# Redesigning a Minibinder Against a DUF4279 Domain-Containing Protein

Our target is a DUF4279 domain-containing protein from Gammaproteobacteria.

Target sequence: MASPPLTTREYAYFKVFGEGSCEPVTSILNIKPSQCWSEGDLDSRRNKPRRSMFWALESGLDDREPIENHISKLLGALEAKSNELAKLKDKYKILIQCVGYFPASEHGLHLPASTLNTLAKLKLAIDYDFYFVSDYEHELD

Starting binder, a 67-residue minibinder: MRRLSKRERRRVDEILDRLLRGPDPSDERKIPNAAENLVYRNGFDDDEDDELIDVLFELYDRRVYNQ

The two are predicted to dock like this:
Amino acid sequence: MASPPLTTREYAYFKVFGEGSCEPVTSILNIKPSQCWSEGDLDSRRNKPRRSMFWALESGLDDREPIENHISKLLGALEAKSNELAKLKDKYKILIQCVGYFPASEHGLHLPASTLNTLAKLKLAIDYDFYFVSDYEHELD
Amino acid sequence: MRRLSKRERRRVDEILDRLLRGPDPSDERKIPNAAENLVYRNGFDDDEDDELIDVLFELYDRRVYNQ
Repeated sequence: MASPPLTTREYAYFKVFGEGSCEPVTSILNIKPSQCWSEGDLDSRRNKPRRSMFWALESGLDDREPIENHISKLLGALEAKSNELAKLKDKYKILIQCVGYFPASEHGLHLPASTLNTLAKLKLAIDYDFYFVSDYEHELD
Repeated sequence: MRRLSKRERRRVDEILDRLLRGPDPSDERKIPNAAENLVYRNGFDDDEDDELIDVLFELYDRRVYNQ
């Protein structure tokens, strides 16, 4: 049986990171995270303490959806939280993390002006981790 | 049992360098994502994905946590 063909996979999540406990983030936002840990929690996979706090909300969309849709979904959950986000910045760092796996040597990204305006209003940065097939194609044995 | 090829080590070094220069060098969720892509591109089993994740975390710890 042949391996399944490579397909584009992309997603985004909102994250809060820094020092201390993750519990205050849930309380301030009144949003249940998709994943979180506090600084010093045991990472059972590595059997080591977590070096920092991490709190993340995933969009919930399939990773076949374009990143634009993931961002829009996350902004829908956050747009009424401007004051809460500002409060979080007193102690933590916040951003939207985007991740993409692209089976081609190129991929475009489109963000509508309304999305850019909402990001600016909420003062949210975006970070991108994109992985393209051309990064690996000459490394097959 | 698996050791990294020269090409795999170069990709690992590039990933770790990017993490160290990014806005959140502590974001350990990026390590499994990068390992998944390496395995997916090569068509290996999930077993090799776990081995690559472990190697990536070891190298990450050496660069970020200790030195």

Every structure and every outcome in this talk comes from computation on modelled interfaces; none has been measured at the bench.

## Trial 1: Asn37Gly

We begin in the binder's second helix with Asn37Gly, and predicted affinity rises. Asn37 lies against two target tyrosines, Tyr101 and Tyr131. Gly37 has no side chain, so only a light touch on them remains. Nearby, the binder's Asn33 gains a hydrogen bond to the target's Tyr13, while Arg29 gives up its salt bridge with Glu58. A likely reason is that a smaller residue relieves crowding beside the two tyrosines. The change is carried forward.

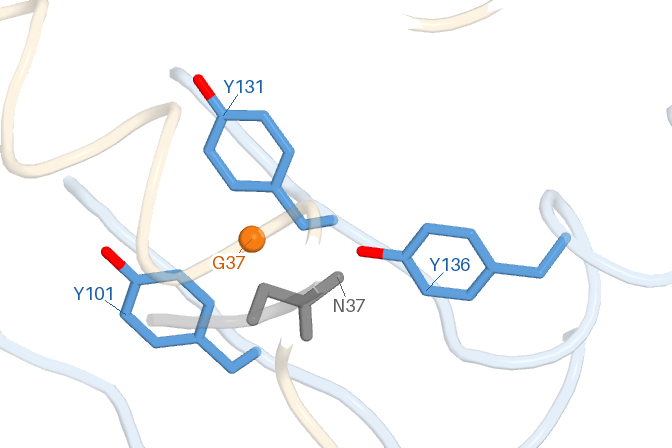
Close-up of Asn37Gly with the target's Tyr101, Tyr131 and Tyr136; the old side chain is gray, the new one orange and the target blue. Dashes in these pictures mark polar contacts in a single prediction; only those that persist from model to model count as bonds in the text.

## Trial 2: Tyr40Val/Arg41Gln

Staying in helix 2, this pair outperforms the running best in silico, and both changes are kept. Tyr40 begins with a broad set of neighbours on the target, Leu6, Tyr101, Phe102, Pro103 and Val133, and its side chain hydrogen-bonds to the backbone of Thr7 and Tyr101. Val40 keeps little more than a brush against Arg9. Arg41 has no steady partner, whereas Gln41 rests on Phe132. On paper more contact is lost than gained, so the contacts don't explain the rise, and we can't say which change drives it.

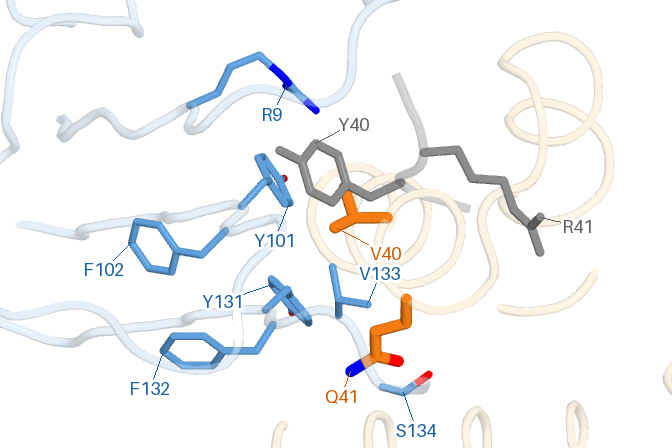
Close-up of Tyr40Val/Arg41Gln, with target residues including Arg9, Tyr101, Phe102, Phe132 and Val133.

## Trial 3: Glu36Ala/Tyr65Asp

One change in helix 2 and one near the end of helix 3 together raise predicted affinity, and both join the running best. Glu36 forms a salt bridge with the target's Arg9 and lies against Tyr101; Ala36 keeps only the tyrosine contact. At the other site, Tyr65 lies against the target's Arg51, and Asp65 forms a salt bridge with it instead. The acid's charge plausibly suits that arginine, though the pair was tested only together.

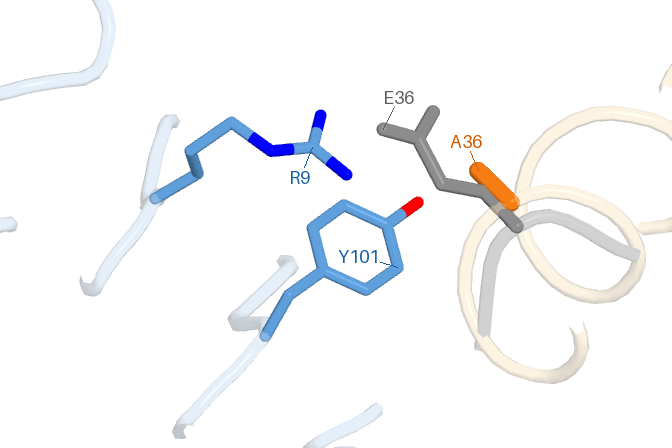
Close-up of Glu36Ala with the target's Arg9 and Tyr101.

## Trial 4: Asp27Val

Now a single change in the loop before helix 2, and predicted affinity falls. Asp27 forms a salt bridge with the target's Lys15 and touches Phe17 and Phe54. Val27 holds no lasting contact with the target. Around it, Ser26 loses its backbone hydrogen bond to Ser52, and Glu28 loses its salt bridge with Arg51. The simplest inference is that an uncharged side chain cannot pair with the lysine. Asp27 stays.

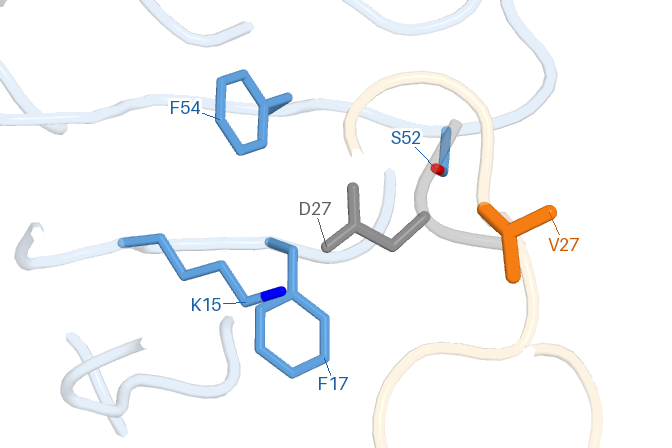
Close-up of Asp27Val with the target's Lys15, Phe17, Ser52 and Phe54.

## Trial 5: Asp54His/Phe57Val

Two neighbours in helix 3 change, and the variant underperforms the running best in silico. Asp54 makes a salt bridge with the target's Arg45, while His54 only grazes that residue. Phe57 lies over Arg46; the smaller Val57 still reaches both Arg45 and Arg46. Asp50 also loses its backbone hydrogen bond to Arg45. Losing an acid opposite an arginine probably contributes, but the two changes aren't separated. The running best is unchanged.

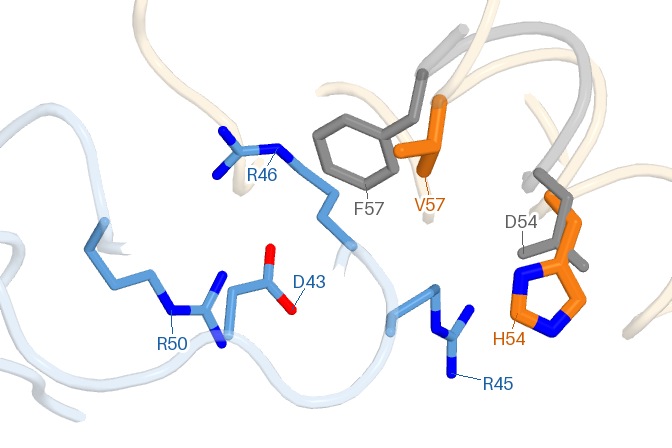
Close-up of Phe57Val/Asp54His with the target's Asp43, Arg45, Arg46 and Arg50.

## Trial 6: Arg18Lys/Asp27Glu/Arg29Gln

These three conservative-looking changes lower predicted affinity, and none is kept. Arg18, in helix 1, has a salt bridge with the target's Asp129 and a hydrogen bond to Tyr131; Lys18 has neither. Glu27 keeps the salt bridge with Lys15 and the contact with Phe17, but loses Phe54. Gln29 exchanges a hydrogen bond to Gln35 for one to Tyr13, and still lies against Trp37 and Phe54. Since lysine is also positive, charge alone doesn't seem to be enough at position 18.

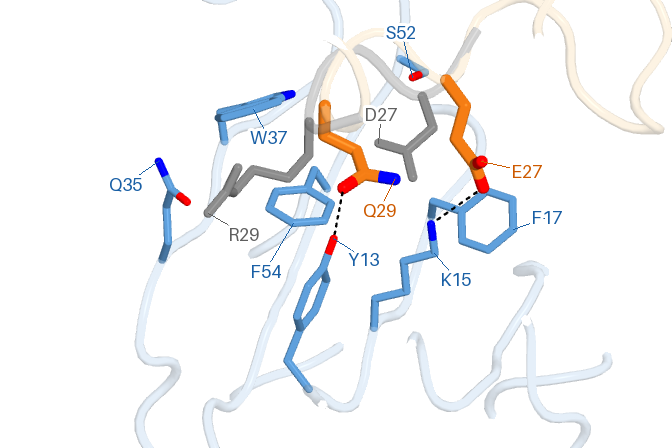
Close-up of Arg29Gln/Asp27Glu, with target residues including Tyr13, Lys15, Gln35, Trp37 and Phe54.

## Trial 7: Asn33Met/Gly37Ile/Phe57Tyr

Here predicted affinity falls by a large margin. The model no longer settles on a trustworthy placement, so the variant's contacts can't be read. What we can describe is what was there before. Asn33 hydrogen-bonds to the target's Tyr11 and Tyr13, its backbone bonds to Tyr101, and it touches Val99. Gly37 sits lightly by Tyr101 and Tyr131, and Phe57 covers Arg46. Methionine cannot replace the polar side-chain bonds of Asn33, which may matter, but three changes share the blame. All are dropped.

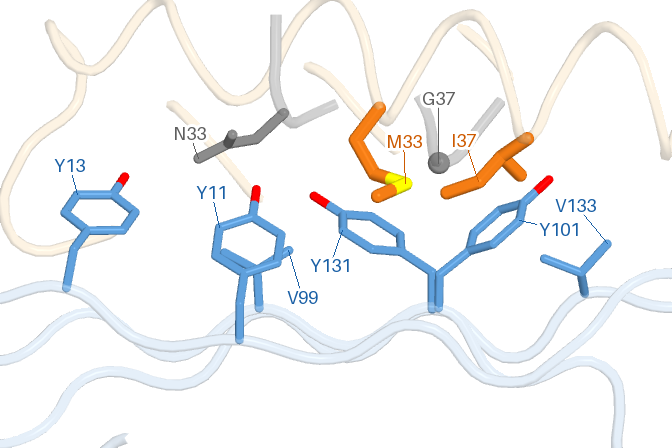
Close-up of Asn33Met/Gly37Ile, with target residues including Tyr11, Tyr13, Val99, Tyr101 and Tyr131.

## Trial 8: Asp24Leu/Gln41Glu/Phe57Tyr

This trio also underperforms by a large margin in silico, again without a dependable placement on the target. In the running best, Asp24 in the loop forms salt bridges with the target's Lys15 and Lys93 and lies against Phe17. Gln41 touches Tyr131, and Phe57 covers Arg46. Leucine has no charge to offer the two lysines, a plausible part of the loss. Still, no single change can be held responsible, and the running best stands.

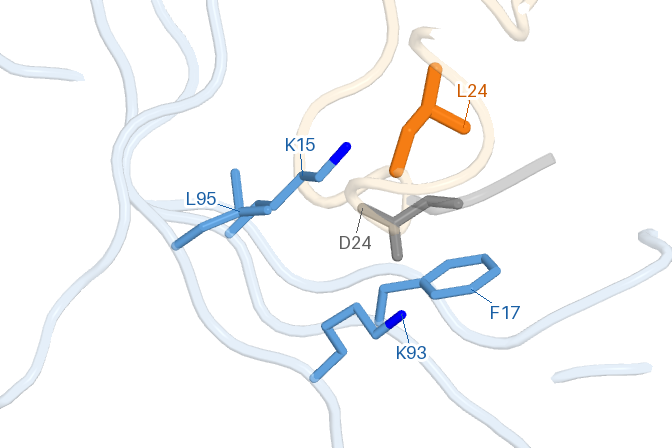
Close-up of Asp24Leu, with the variant laid onto the earlier design's pose, beside the target's Lys15, Phe17, Lys93 and Leu95.

## Trial 9: Ser26Lys/Asn33Glu/Asp47Arg

Predicted affinity rises, and all three changes enter the running best. Lys26 keeps the backbone hydrogen bond to the target's Ser52 and adds contact with Arg51 and Ser52. Glu33 keeps the hydrogen bonds to Tyr11 and Tyr13 and the backbone bond to Tyr101. It gives up Val99, leans on Tyr13, and sits near the like-charged Asp129. Position 47, in the loop before helix 3, has no steady contact before or after. Glutamate's polar group can evidently still serve the tyrosines, but the gain belongs to the trio.

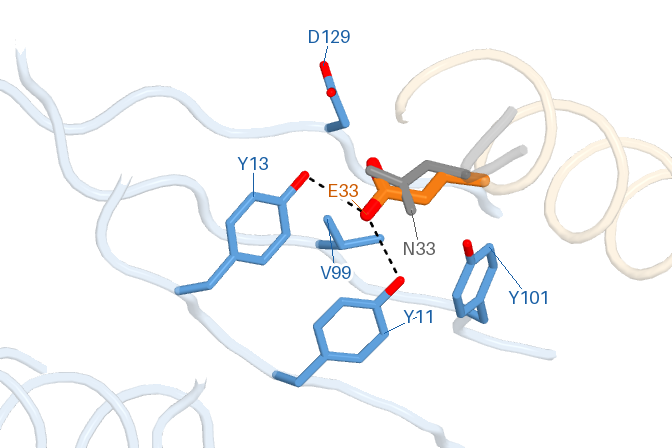
Close-up of Asn33Glu with the target's Tyr11, Tyr13, Val99, Tyr101 and Asp129.

## Trial 10: Asp24Asn/Pro32Asp/Val55Ala

The variant underperforms the running best in silico and is set aside. Asn24 keeps its contact with the target's Phe17 and gains a hydrogen bond to Ser52, but the salt bridge with Lys15 is gone. Asp32, in helix 2, picks up a salt bridge with Arg45 where Pro32 had nothing, while Asp50 loses its own to that same arginine. Position 55 touches nothing either way. Asparagine's lack of charge opposite Lys15 is a reasonable suspect.

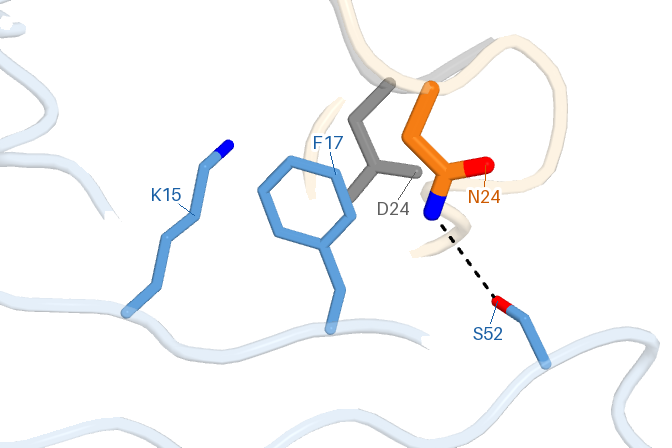
Close-up of Asp24Asn with the target's Lys15, Phe17 and Ser52.

## Trial 11: Asp45Ser/Phe57Gln

Predicted affinity falls again. Asp45, in the loop before helix 3, has no steady contact, and Ser45 merely grazes the target's Ser3. Phe57 covers both Arg45 and Arg46; Gln57 keeps only Arg46. Asp61 also loses its salt bridge with Lys48. Glutamine gives up the aromatic ring, which may weaken the cover over the arginines. The running best holds.

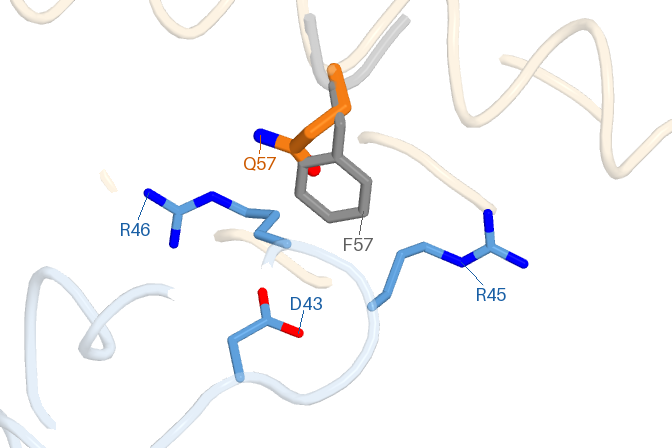
Close-up of Phe57Gln with the target's Asp43, Arg45 and Arg46.

## Trial 12: Ala36Ser/Val40Ile/Asp54Ser

This set underperforms in silico, and nothing is carried forward. In helix 2, Ser36 and Ile40 both keep their predecessors' contact with the target's Tyr101. The visible difference is in helix 3, where Asp54 forms a salt bridge with Arg45 and Ser54 finds no steady partner. Losing that charge pairing is the likeliest contributor, although the other two changes can't be cleared.

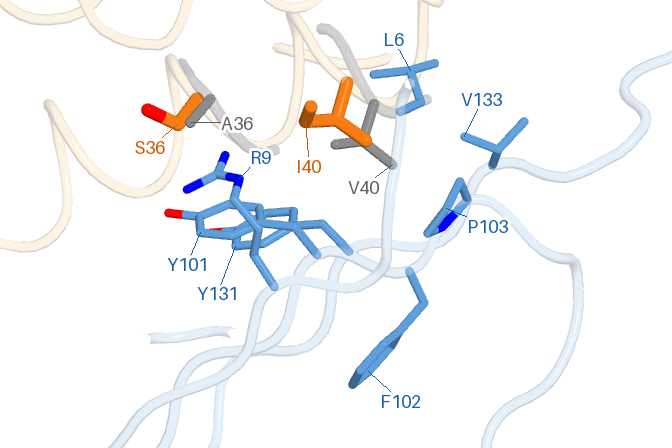
Close-up of Val40Ile/Ala36Ser, with target residues including Leu6, Arg9, Tyr101, Phe102 and Tyr131.

## Trial 13: Gly22Arg/Pro32Asp/Phe57Leu

Predicted affinity falls, even though two new salt bridges appear. Arg22, in the loop after helix 1, pairs with the target's Asp129, and Asp32 pairs with Arg46. Meanwhile Arg18 loses both its salt bridge with Asp129 and its hydrogen bond to Tyr131, and Leu57 only skims Arg45 and Arg46, which Phe57 had covered. The new arginine may simply compete with Arg18 for the same acid. The running best is unchanged.

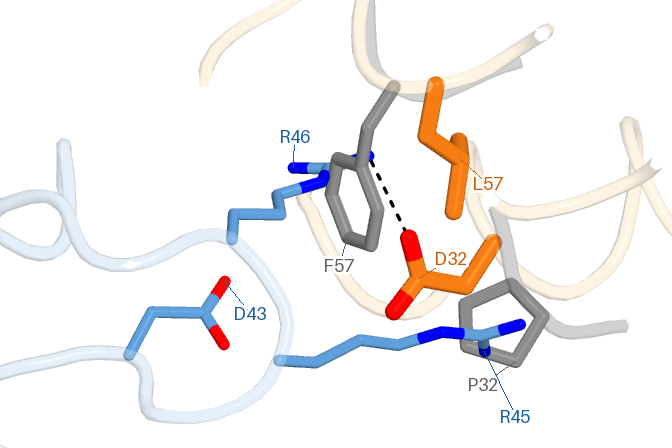
Close-up of Phe57Leu/Pro32Asp with the target's Asp43, Arg45 and Arg46.

## Trial 14: Arg7Lys

A single change near the start of helix 1 lowers predicted affinity. Arg7 only grazes the target's Glu137, and Lys7 has no steady contact at all. Elsewhere, Pro23 gains a backbone hydrogen bond to Lys93, and Lys26 loses its contact with Ser52. The positive charge is preserved, and these small shifts don't really explain the fall. Arg7 remains.

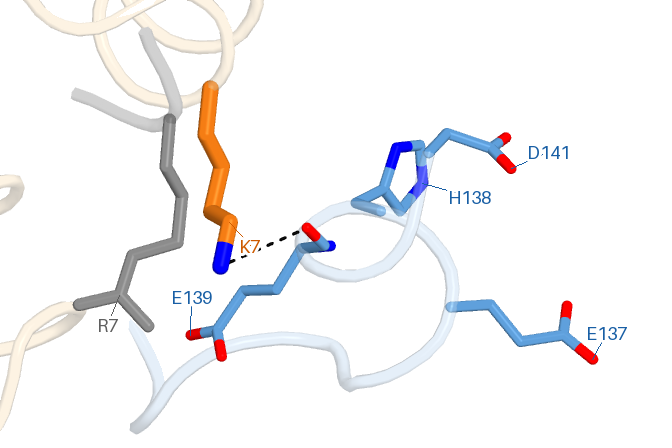
Close-up of Arg7Lys with the target's Glu137, His138, Glu139 and Asp141.

## Trial 15: Asn42Ile

At the end of helix 2, this change leaves predicted affinity essentially level, so the running best keeps Asn42. Neither Asn42 nor Ile42 has a steady contact with the target, which fits the flat result. Small rearrangements occur elsewhere: Glu28 trades its salt bridge with Arg51 for simple contact, and Gln41 comes to rest on Tyr131.

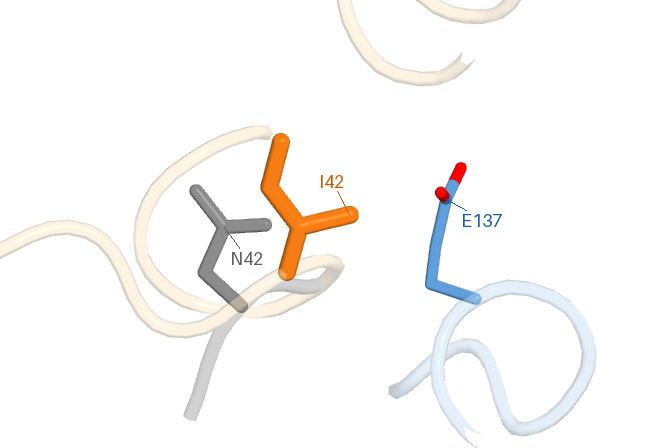
Close-up of Asn42Ile with the target's Glu137.

## Trial 16: Arg11Met/Leu19Glu

Both changes lie in helix 1, and together they underperform the running best in silico. Arg11 forms a salt bridge with the target's Glu137; Met11 loses it and touches Tyr136 instead. Leu19 skims Asp129, and Glu19 places a second negative charge near that acid. Both shifts run against simple charge matching, a fair inference for the pair but not for either alone. Neither is kept.

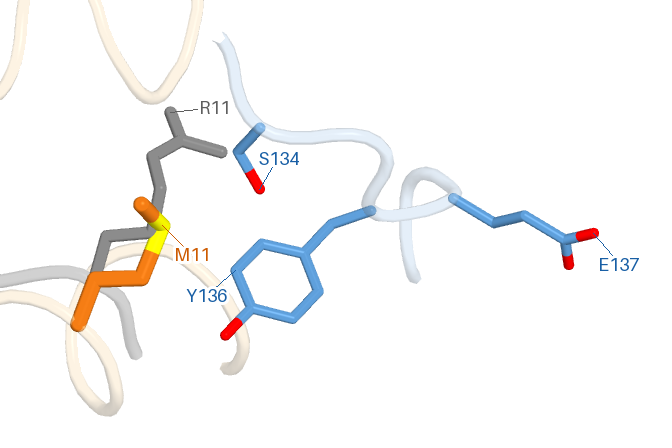
Close-up of Arg11Met with the target's Ser134, Tyr136 and Glu137.

## Trial 17: Arg18Ile/Arg29Phe

Predicted affinity drops by a large margin. Ile18 loses the salt bridge with the target's Asp129 and the hydrogen bond to Tyr131. Phe29 still lies against Tyr13, Trp37 and Phe54, but Arg29's hydrogen bonds to Tyr13 and Gln35 and its salt bridge with Glu58 are gone. Hydrophobic side chains cannot supply those charged contacts, which probably matters here, though the shares of the two changes are unknown. Both are rejected.

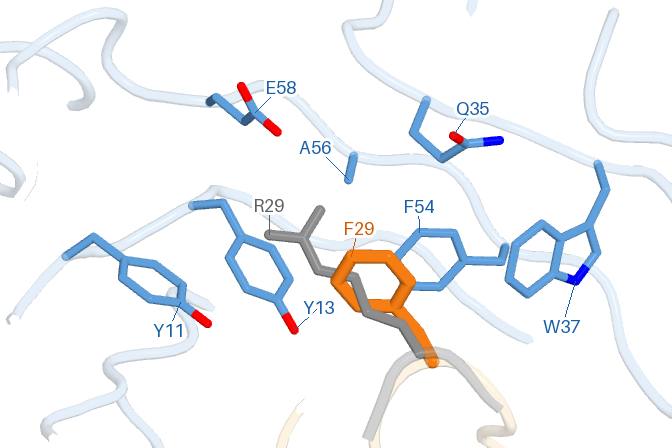
Close-up of Arg29Phe, with target residues including Tyr13, Gln35, Trp37, Phe54 and Glu58.

## The final design

The overall best is the design from trial 9. It carries Ser26Lys, Asn33Glu, Glu36Ala, Asn37Gly, Tyr40Val, Arg41Gln, Asp47Arg and Tyr65Asp, and it outperforms the start by a large margin in silico.

Final binder: MRRLSKRERRRVDEILDRLLRGPDPKDERKIPEAAAGLVVQNGFDDREDDELIDVLFELYDRRVDNQ

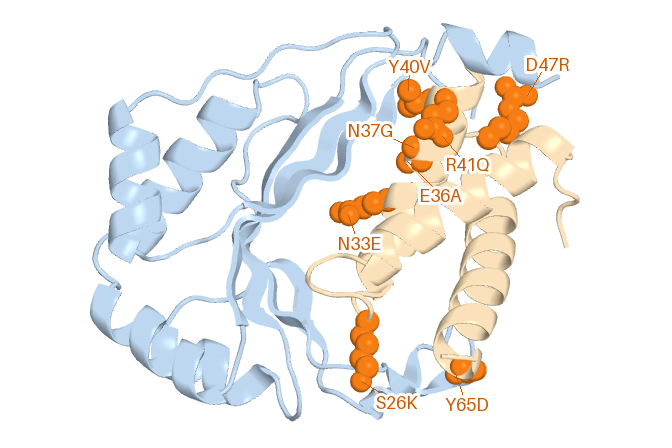
The whole final complex, with the target pale blue, the binder pale orange and the side chains that differ from the start as orange spheres.

## What this target wants from a binder

The predictions favor matching charge to each patch of the target. Facing Lys15, acids belong at binder positions 24 and 27; Asp27 has the clearest support, because Asp27Val was tried alone. Facing Arg45, Arg46 and Arg51, helix 3 does well with acids at 50, 54, 61 and 65. Phe57 covers the first two of these arginines, and all its replacements fared worse, though always alongside other changes.

Arginines at 11, 18 and 29 answer the target's Glu137, Asp129 and Glu58. Lysine in place of Arg18 came with a loss, so positive charge alone may not suffice there.

Along the target's tyrosines, the predictions favor a polar side chain at 33 and small ones at 36, 37 and 40. Of these, only Asn37Gly was isolated.

What to avoid is putting hydrophobic residues where charges pair, or adding an acid near Asp129 without a compensating contact, as Glu33 has with its tyrosines. New salt bridges deserve caution too: Asp32 gained one twice, and both variants still fell in predicted affinity.